# Reading a Deaminase Surface: A Strand, a Greasy Loop and the Helices That Meet Them

One arginine stands out on this part of the target. It sits at the start of a short strand whose other residues are valine and isoleucine, and the loop that follows is almost entirely hydrophobic. A partner for this surface has to deal with a positive charge, exposed strand backbone and a broad greasy patch, all close together.

The target is a zinc-binding CMP/dCMP deaminase, an enzyme of the family that removes the amino group from cytosine nucleotides. The binder is a minibinder of 79 residues. Every structure here, and every effect of a substitution, is inferred from how a structure prediction model judges the interface; none is measured.

Target sequence: METDTGFKAALEEAQKGSDEGGVPIGAALVAADGKVLGRGHNMRIQKSSATLHAEISALENAGRLSAASYRGATMYTTLSPCDMCTGACIMYKIKRVVIGMILPAFSLLPC

Starting binder sequence: DMEIVQKITPEELRQMLRIQLHSFSPEEREKIVNESADEMYEAIERRKLPLYMRRILEKGPESLEFKLLKRIFNPEDNQ

Here is the predicted structure of the unmutated complex.
């Protein structure tokens, strides 16, 4: 069974982040035609940044693209996006997010 | 509306677990992958992840699965 190219890229970024001593979360932005527009990993440790989550890194690494480039794109991420990263996807009009694992809401945490 | 899709294969889940457990010894890492990945995959696929998590927490703080949950569900990495 072949791994989805976008999720494979996200896993590779998570591994790279881990190898750098950072938080092991990766993401990849993939165009409608299947090409990787950008990929990245959480840079909290590497750049002392509270906001450079994997999804944000992937968007920044994609660079400045035309609005049409984002139409039909999919954001792949190894963990579900937080509210900030969700907002970024909304701002870019990225309507599809594929995740490896859902972070449960606070109400799902046992005492 | 944004579409959120959880789409992971058993092998991708195993790789993700190995990455999340990078700080664990190689032996501990493979033990939790070998013992827990299939059960976790079933919980995700059948939408029973909260029940799976409760069961892991009941194993107590010394289990590797418990330690994995603590790492995953530490919502702040600022400390």
């Amino acid at each position: 069974m072949e791994t989805d190219t976008g999720f494979k890229a996200a896993l590779e970024e998570a591994q790279k982040g881990s190898d750098e001593g950072g938080v092991p979360i990766g993401a990849a932005l993939v165009a409608a035609d299947g090409k990787v527009l950008g990929r990245g990993h959480n840079m909290r440790i590497q750049k002392s940044s509270a906001t450079l989550h994997a999804e944000i890194s992937a968007l920044e690494n994609a660079g400045r693209l035309s609005a049409a480039s984002y139409r039909g794109a999919t954001m792949y991420t190894t963990l579900s996006p937080c509210d900030m990263c969700t907002g970024a996807c909304i701002m870019y009009k990225i309507k599809r997010v594929v995740i490896g694992m859902i972070l449960p809401a606070f109400s799902l945490l046992p005492c | 509306d944004m579409e959120i899709v959880q789409k992971i294969t058993p092998e991708e889940l195993r790789q993700m677990l190995r990455i999340q457990l990078h700080s664990f010894s190689p032996e501990e890492r493979e033990k939790i992958v070998n013992e827990s990945a299939d059960e976790m995959y079933e919980a995700i696929e059948r939408r029973k992840l909260p029940l799976y998590m409760r069961r892991i927490l009941e194993k107590g703080p010394e289990s590797l699965e418990f330690k994995l949950l603590k790492r995953i569900f530490n919502p702040e990495d600022n400390q």

The arginine is R96, followed by V97, V98 and I99 in the strand and by G100, M101, I102 and L103 in the loop. The starting binder is the first template, and the model finds no placement for it on the target that can be trusted. Each round changes the current template, which is replaced only when a variant improves on it.

## Helix 1 and its neighbors

Round 1 combines I8T, Q15E and F73L. Predicted binding is reduced, and the template stays. In the binder, I8 lies in a loop, Q15 in helix 1 and F73 in helix 4. The substitutions trade a greasy side chain for a polar one, add a negative charge and replace an aromatic ring with a smaller aliphatic group. Neither design has a reliable placement, so no contact explains the result.

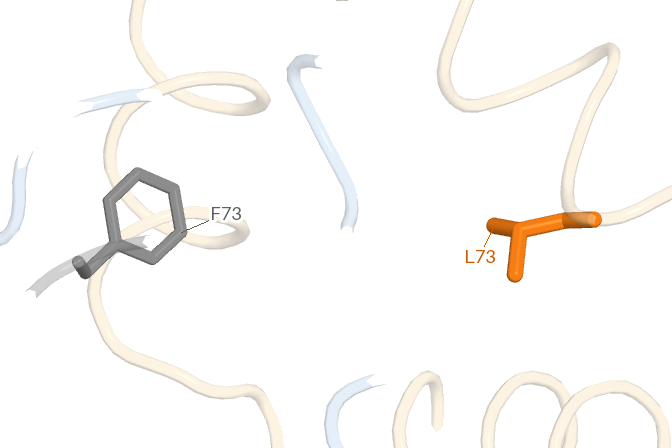
F73L on the binder, old side chain gray and new one orange, with the old binder laid onto the new pose and no target residue (blue elsewhere) close enough to be drawn. Dashes in these pictures mark polar contacts in a single prediction; the discussion ignores those that don't recur across predictions.

Round 2 pairs E12Q with D77F. The pair is predicted to destabilize the complex, so the template is kept. E12Q removes a negative charge from the binder's helix 1, and D77F puts a large hydrophobic ring in place of a charge in the loop near its C-terminus. Again there are no dependable contacts to compare, and the cause stays open.

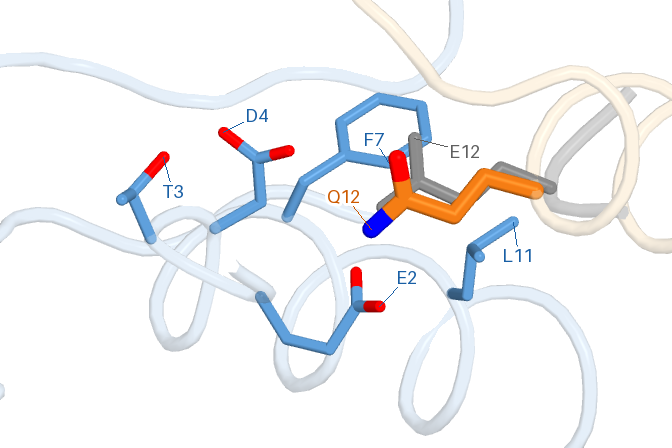
E12Q on the binder, with target residues E2, T3, D4, F7 and L11.

Round 3 joins K7P to Q15E. This variant too is predicted to bind less well, and it is set aside. K7 belongs to the binder's only strand, where proline is generally a poor fit because it lacks the backbone NH that strand pairing uses. That may contribute, but without a trustworthy pose it remains a guess, and Q15E changes at the same time.

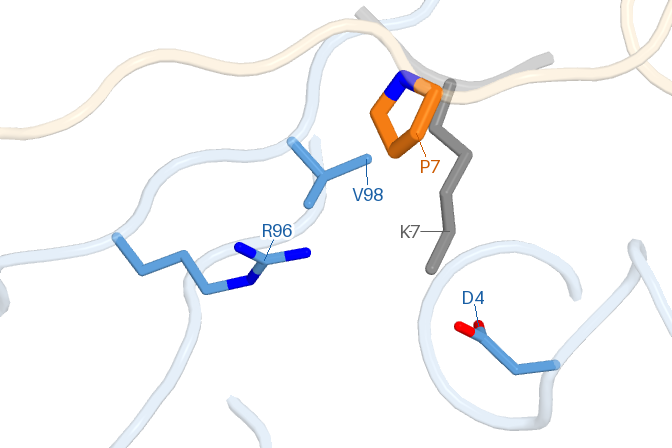
K7P on the binder, with target residues D4, R96 and V98.

Round 4 brings together Q20H, I44L and K48E. The trio is predicted to stabilize the complex greatly and becomes the new template. The model now places the binder with some assurance. H20, in helix 1, hydrogen-bonds through its side chain to the backbone of the target's P24 and rests against that proline. L44, in helix 2, meets the target's M101, a match of two hydrophobic side chains. E48, in helix 3, has no lasting contact with the target, so its part is unexplained. The three arrive together, and the gain can't be divided among them.

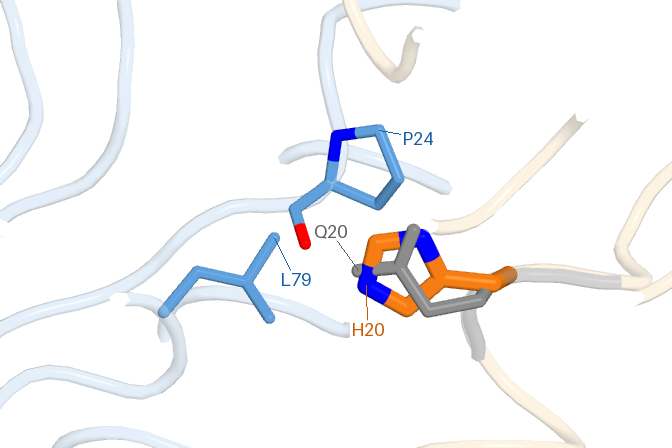
Q20H on the binder, with target residues P24 and L79.

## The binder strand, helix 4 and the target's 100s loop

Round 5 tests Q6M with L57S. Predicted binding is sharply reduced, and the template is unchanged. In the template, the side chain of Q6, a strand residue, hydrogen-bonds to the backbone of the target's G100 and also touches M101 and I102. M6 keeps only greasy contacts, with I99 and I102. In helix 3, L57 lies against L108, whereas S57 just grazes L109. Losing the amide at one position and hydrophobic bulk at the other probably both cost something. Contacts from M16, H20 and M40 disappear as well.

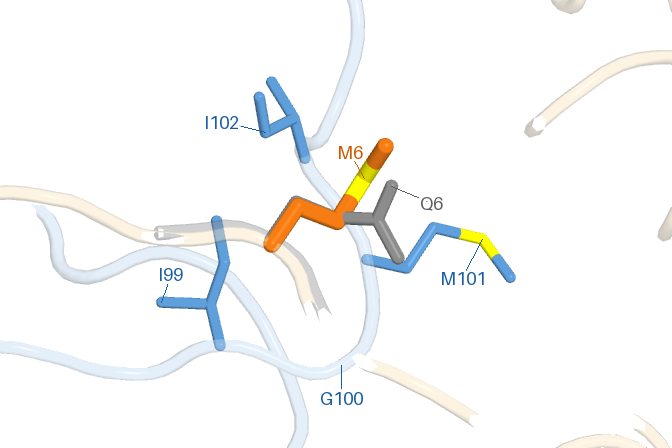
Q6M on the binder, with target residues I99, G100, M101 and I102.

Round 6 makes three substitutions, I72L, F73N and Q79M. The complex is predicted to be strongly destabilized, and the template holds. F73, in helix 4, sits on the target's L103 and P104, while I72 beside it makes only light contact with L79, M101 and L103. Q79, the binder's last residue, hydrogen-bonds through its side chain to the backbone of V23 and touches V23 and I45. The variant has no reliable placement, so all of this is lost. Polar asparagine is a likely poor match for the greasy L103 and P104, though three changes are mixed here.

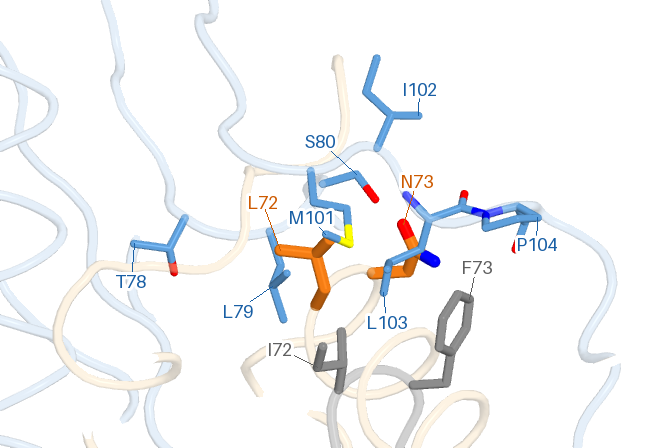
F73N and I72L on the binder, laid onto the earlier design's pose, with target residues T78, L79, S80, M101, I102, L103 and P104.

Round 7 sets K70V beside E76F. Predicted binding drops steeply, and the variant is not carried forward. K70, in helix 4, lies along the target's L109, and E76, in the C-terminal loop, sits by V23 and R44. Neither replacement keeps a lasting contact, and Q79 lets go of V23 and I45. Phenylalanine can't offer R44 the negative charge that glutamate does, which is a plausible part of the loss.

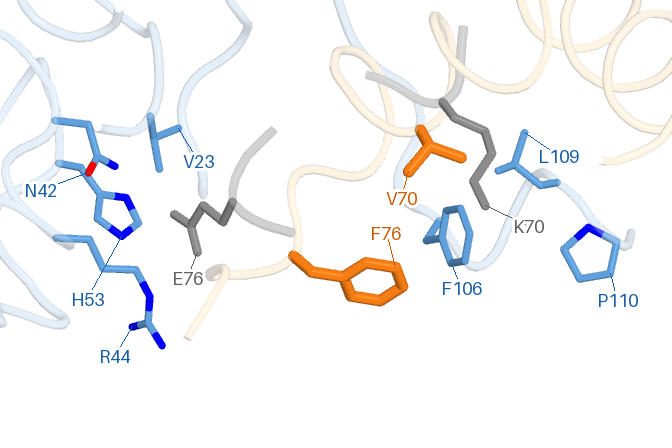
E76F and K70V on the binder, with target residues V23, N42, R44, H53, F106, L109 and P110.

## Helix 1 over L11, T78 and M101

Round 8 couples M16K with E76R. The pair is predicted to destabilize the complex severely, and the template survives. M16, in helix 1, touches the target's L11, T78, L79 and M101. Lysine would put a charge into this mostly hydrophobic setting, and R76 would place positive charge near R44. Both look unfavorable, but the model no longer finds a dependable pose, and the two effects can't be separated.

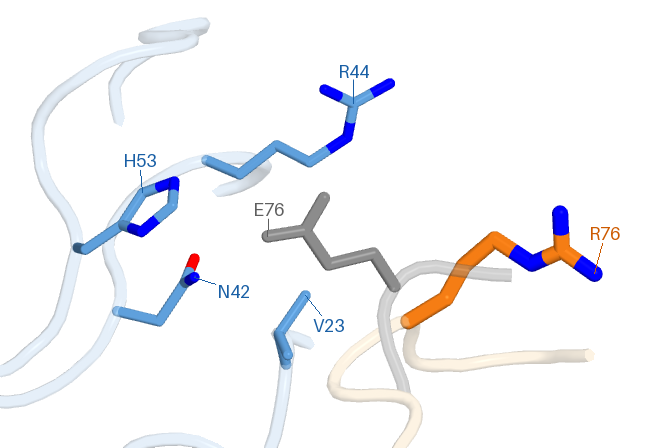
E76R on the binder, laid onto the earlier design's pose, with target residues V23, N42, R44 and H53.

Round 9 changes the same helix position differently, M16L, together with L57F. Predicted binding is improved, and this design becomes the template. L16 keeps L11 and T78 but gives up L79 and M101. F57 moves from L108 to L109 and P110, where an aromatic ring suits the greasy surroundings. In the binder's strand, I4 now meets V97, V5 meets V98, and the Q6 side chain hydrogen-bonds to the backbone of I102 instead of G100. The better-seated strand may matter, but neither substitution can claim the gain alone.

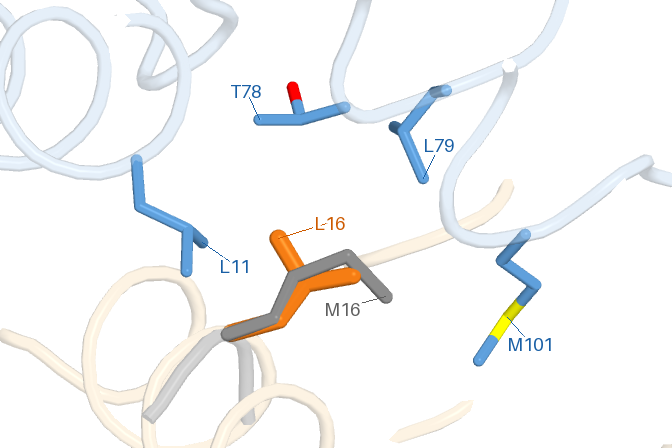
M16L on the binder, with target residues L11, T78, L79 and M101.

Round 10 introduces I4H and H22Q. The complex is predicted to be far less stable, and the template remains. I4 rests on the target's V97, and H22, in a binder loop, hydrogen-bonds to S18. Both contacts vanish along with any reliable placement. Polar histidine is probably a poor substitute for isoleucine against valine, while the share due to H22Q is unknown.

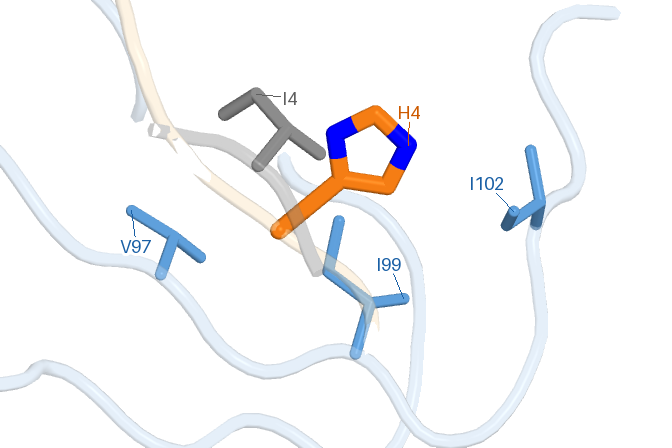
I4H on the binder, with target residues V97, I99 and I102.

Round 11 combines Q15V with M40Q. Predicted binding falls heavily, and the template stays in place. Q15 touches the target's L11, and V15 only skims it. M40, in helix 2, lies on M101, a contact Q40 fails to keep. The whole binder also moves: M2 leaves K95, while I4 and Q6 turn to I99. Trading a hydrophobic side chain for a polar one beside M101 is a reasonable suspect, but the shift blurs the comparison.

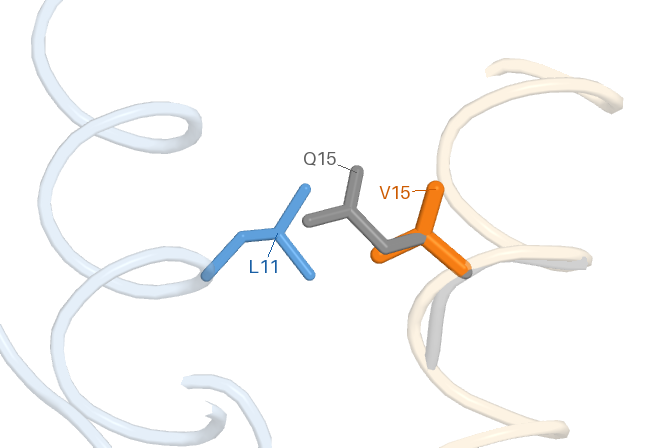
Q15V on the binder, with target residue L11.

## The C-terminal edge of the target

Round 12 tries D1Q and N74R. Predicted binding is essentially unchanged, and the template is kept. D1 brushes K95, and Q1 does the same. N74, in the loop after helix 4, just reaches L109, while R74 lies against C111, the target's last residue. This new contact at the margin brings no predicted benefit.

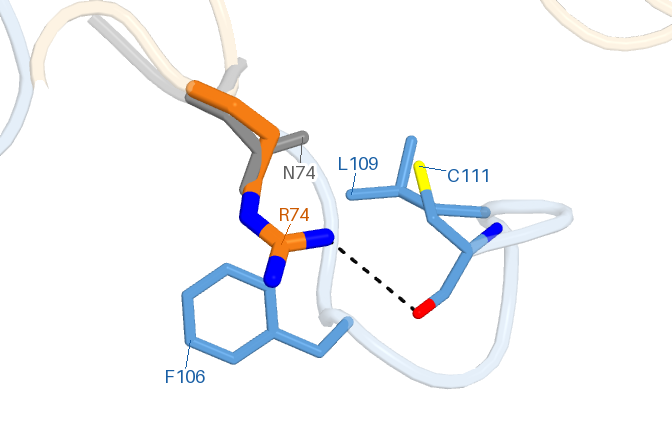
N74R on the binder, with target residues F106, L109 and C111.

Round 13 makes I8A and F73Y. The pair is predicted to weaken the complex greatly, and the template is retained. A8 still touches G100 but no longer F7, as its smaller size would suggest. Y73 keeps L103, P104 and F106 and even adds a side-chain hydrogen bond to the backbone of P104. Locally, then, the tyrosine looks satisfied, and its contacts don't account for the loss. Farther away, I4 leaves V97, and I19 and H20 lose their contacts with P24.

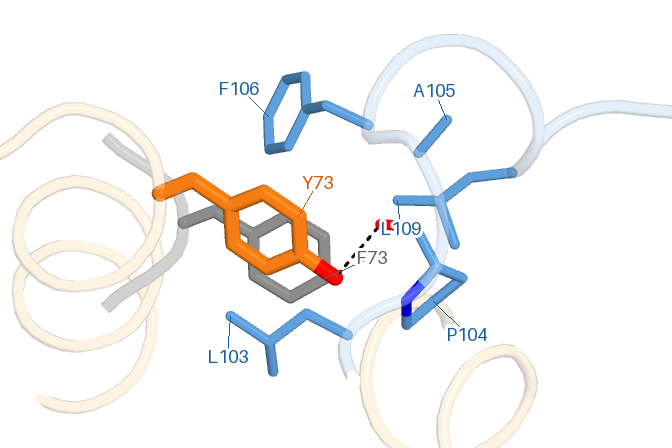
F73Y on the binder, with target residues L103, P104, A105, F106 and L109.

## Back to the strand and the helix 4 patch

Round 14 returns to Q6M, now with P75E. Predicted binding is again much reduced, and the template stands. The Q6 side chain gives up its hydrogen bond to the backbone of I102, and M6 touches M101 and I102 instead. P75, in the C-terminal loop, covers V23 and I25, while E75 meets P24. A charge is likely less welcome than proline beside those greasy residues, but the two losses arrive together.

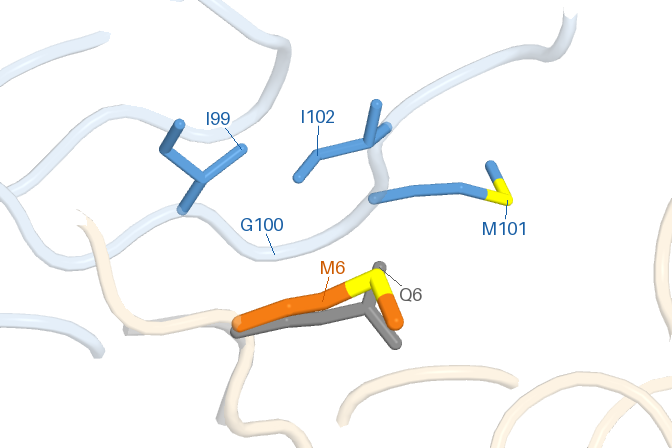
Q6M on the binder, in the later template, with target residues I99, G100, M101 and I102.

Round 15 pairs L16F with F57N. The complex is predicted to be strongly destabilized, and the variant is dropped. F16 actually gains L79 and M101 while holding L11 and T78, so its own contacts don't explain the result. N57 merely grazes L108 and L109, and a polar side chain is a probable mismatch there. I4 also leaves V97, and H20 loses its hydrogen bond to P24.

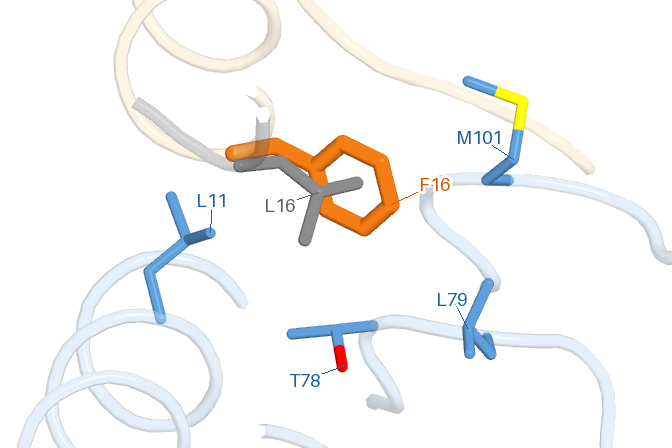
L16F on the binder, with target residues L11, T78, L79 and M101.

Round 16 places Q6T alongside I72F. Predicted binding is greatly diminished, and the template is untouched. T6 still touches I102 but makes no hydrogen bond there, in keeping with its shorter side chain. F72 holds the same partners as I72, L79 and M101. I4 slips from V97 to I99. The lost hydrogen bond is the clearest local change, though I72F may contribute.

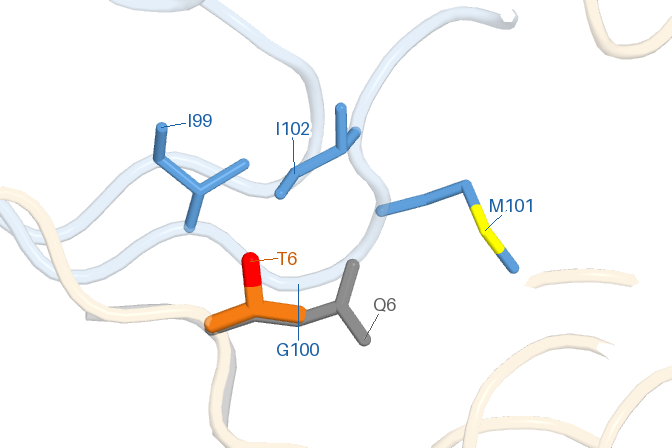
Q6T on the binder, with target residues I99, G100, M101 and I102.

Round 17 alters both helix 4 neighbors, I72L and F73M. The pair is predicted to stabilize the complex, and it becomes the template. L72 touches L79, M101 and L103 only lightly, and M73 keeps L103 but gives up P104 and F106. In exchange, M53, in helix 3, reaches L103, and the Q6 side chain returns to the backbone of G100. Both new side chains stay hydrophobic, which fits the patch, but the contacts alone don't show why they do better than the old pair.

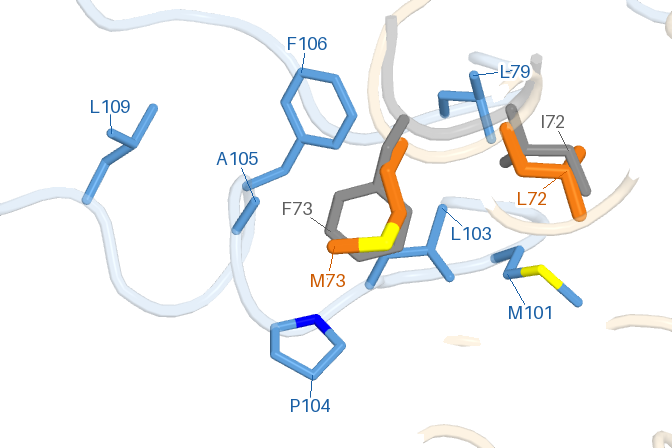
F73M and I72L on the binder, with target residues L79, M101, L103, P104, A105, F106 and L109.

Round 18 joins M2L to L72T. Predicted binding is badly reduced, and the template is not replaced. M2, in the loop before the strand, covers C89, I90, K95 and V97; L2 keeps K95 and V97 and picks up T86. T72 has only faint contacts, and a more polar side chain probably suits this patch less well. The binder also shifts, with I4 moving to I99 and P24 losing both I19 and H20.

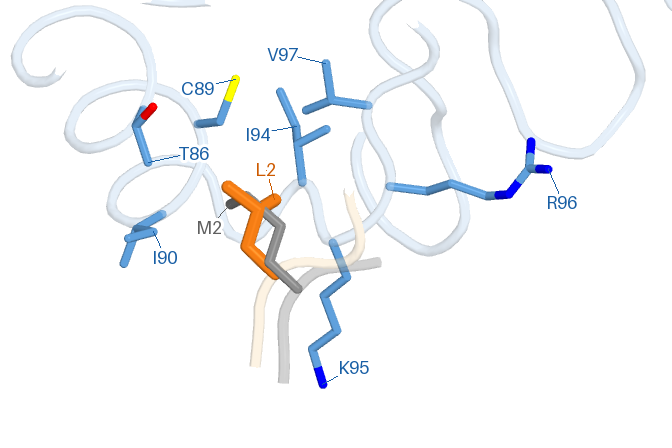
M2L on the binder, with target residues T86, C89, I90, I94, K95, R96 and V97.

The best design overall is therefore the one from round 17, with a predicted interface far stronger than that of the starting binder.

Final binder sequence: DMEIVQKITPEELRQLLRIHLHSFSPEEREKIVNESADEMYEALERRELPLYMRRIFEKGPESLEFKLLKRLMNPEDNQ

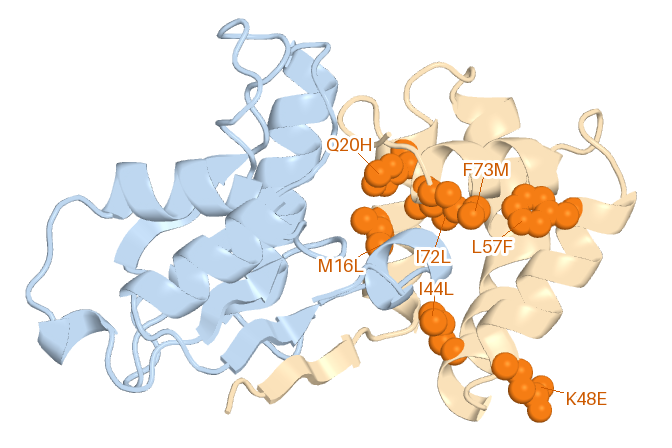
The whole final complex, target pale blue and binder pale orange, with the side chains that differ from the start shown as orange spheres.

## What this target wants from a binder

The predictions favor a binder strand laid along the target's R96 to I99. In the final model E3 pairs with K95 and V97 through its backbone and forms a salt bridge with R96, while V5 and K7 continue the backbone pairing. E3 itself is never varied, so its importance is inferred from the model alone. I4 should stay hydrophobic against V97. Position 6 favors glutamine, whose side chain can reach the backbone of the G100 to I102 loop; methionine and threonine both accompany large losses, always with a partner substitution.

Around M101 and L103, the predictions favor hydrophobic side chains at 40, 44, 53, 72 and 73, but greasiness alone isn't enough: F73Y and I72F sit in losing pairs despite keeping their local contacts. At 16, leucine is favored, while lysine and phenylalanine both appear in poor variants. At 57, phenylalanine does well and polar replacements do not. H20 offers a useful hydrogen bond at P24, and E76 suits the neighborhood of V23 and R44 better than phenylalanine or arginine.

What to avoid, then, is polarity or charge in the greasy patches, loss of the glutamine at 6, and positive charge near R44. Because substitutions always come in groups, these remain preferences of the model, not proven rules.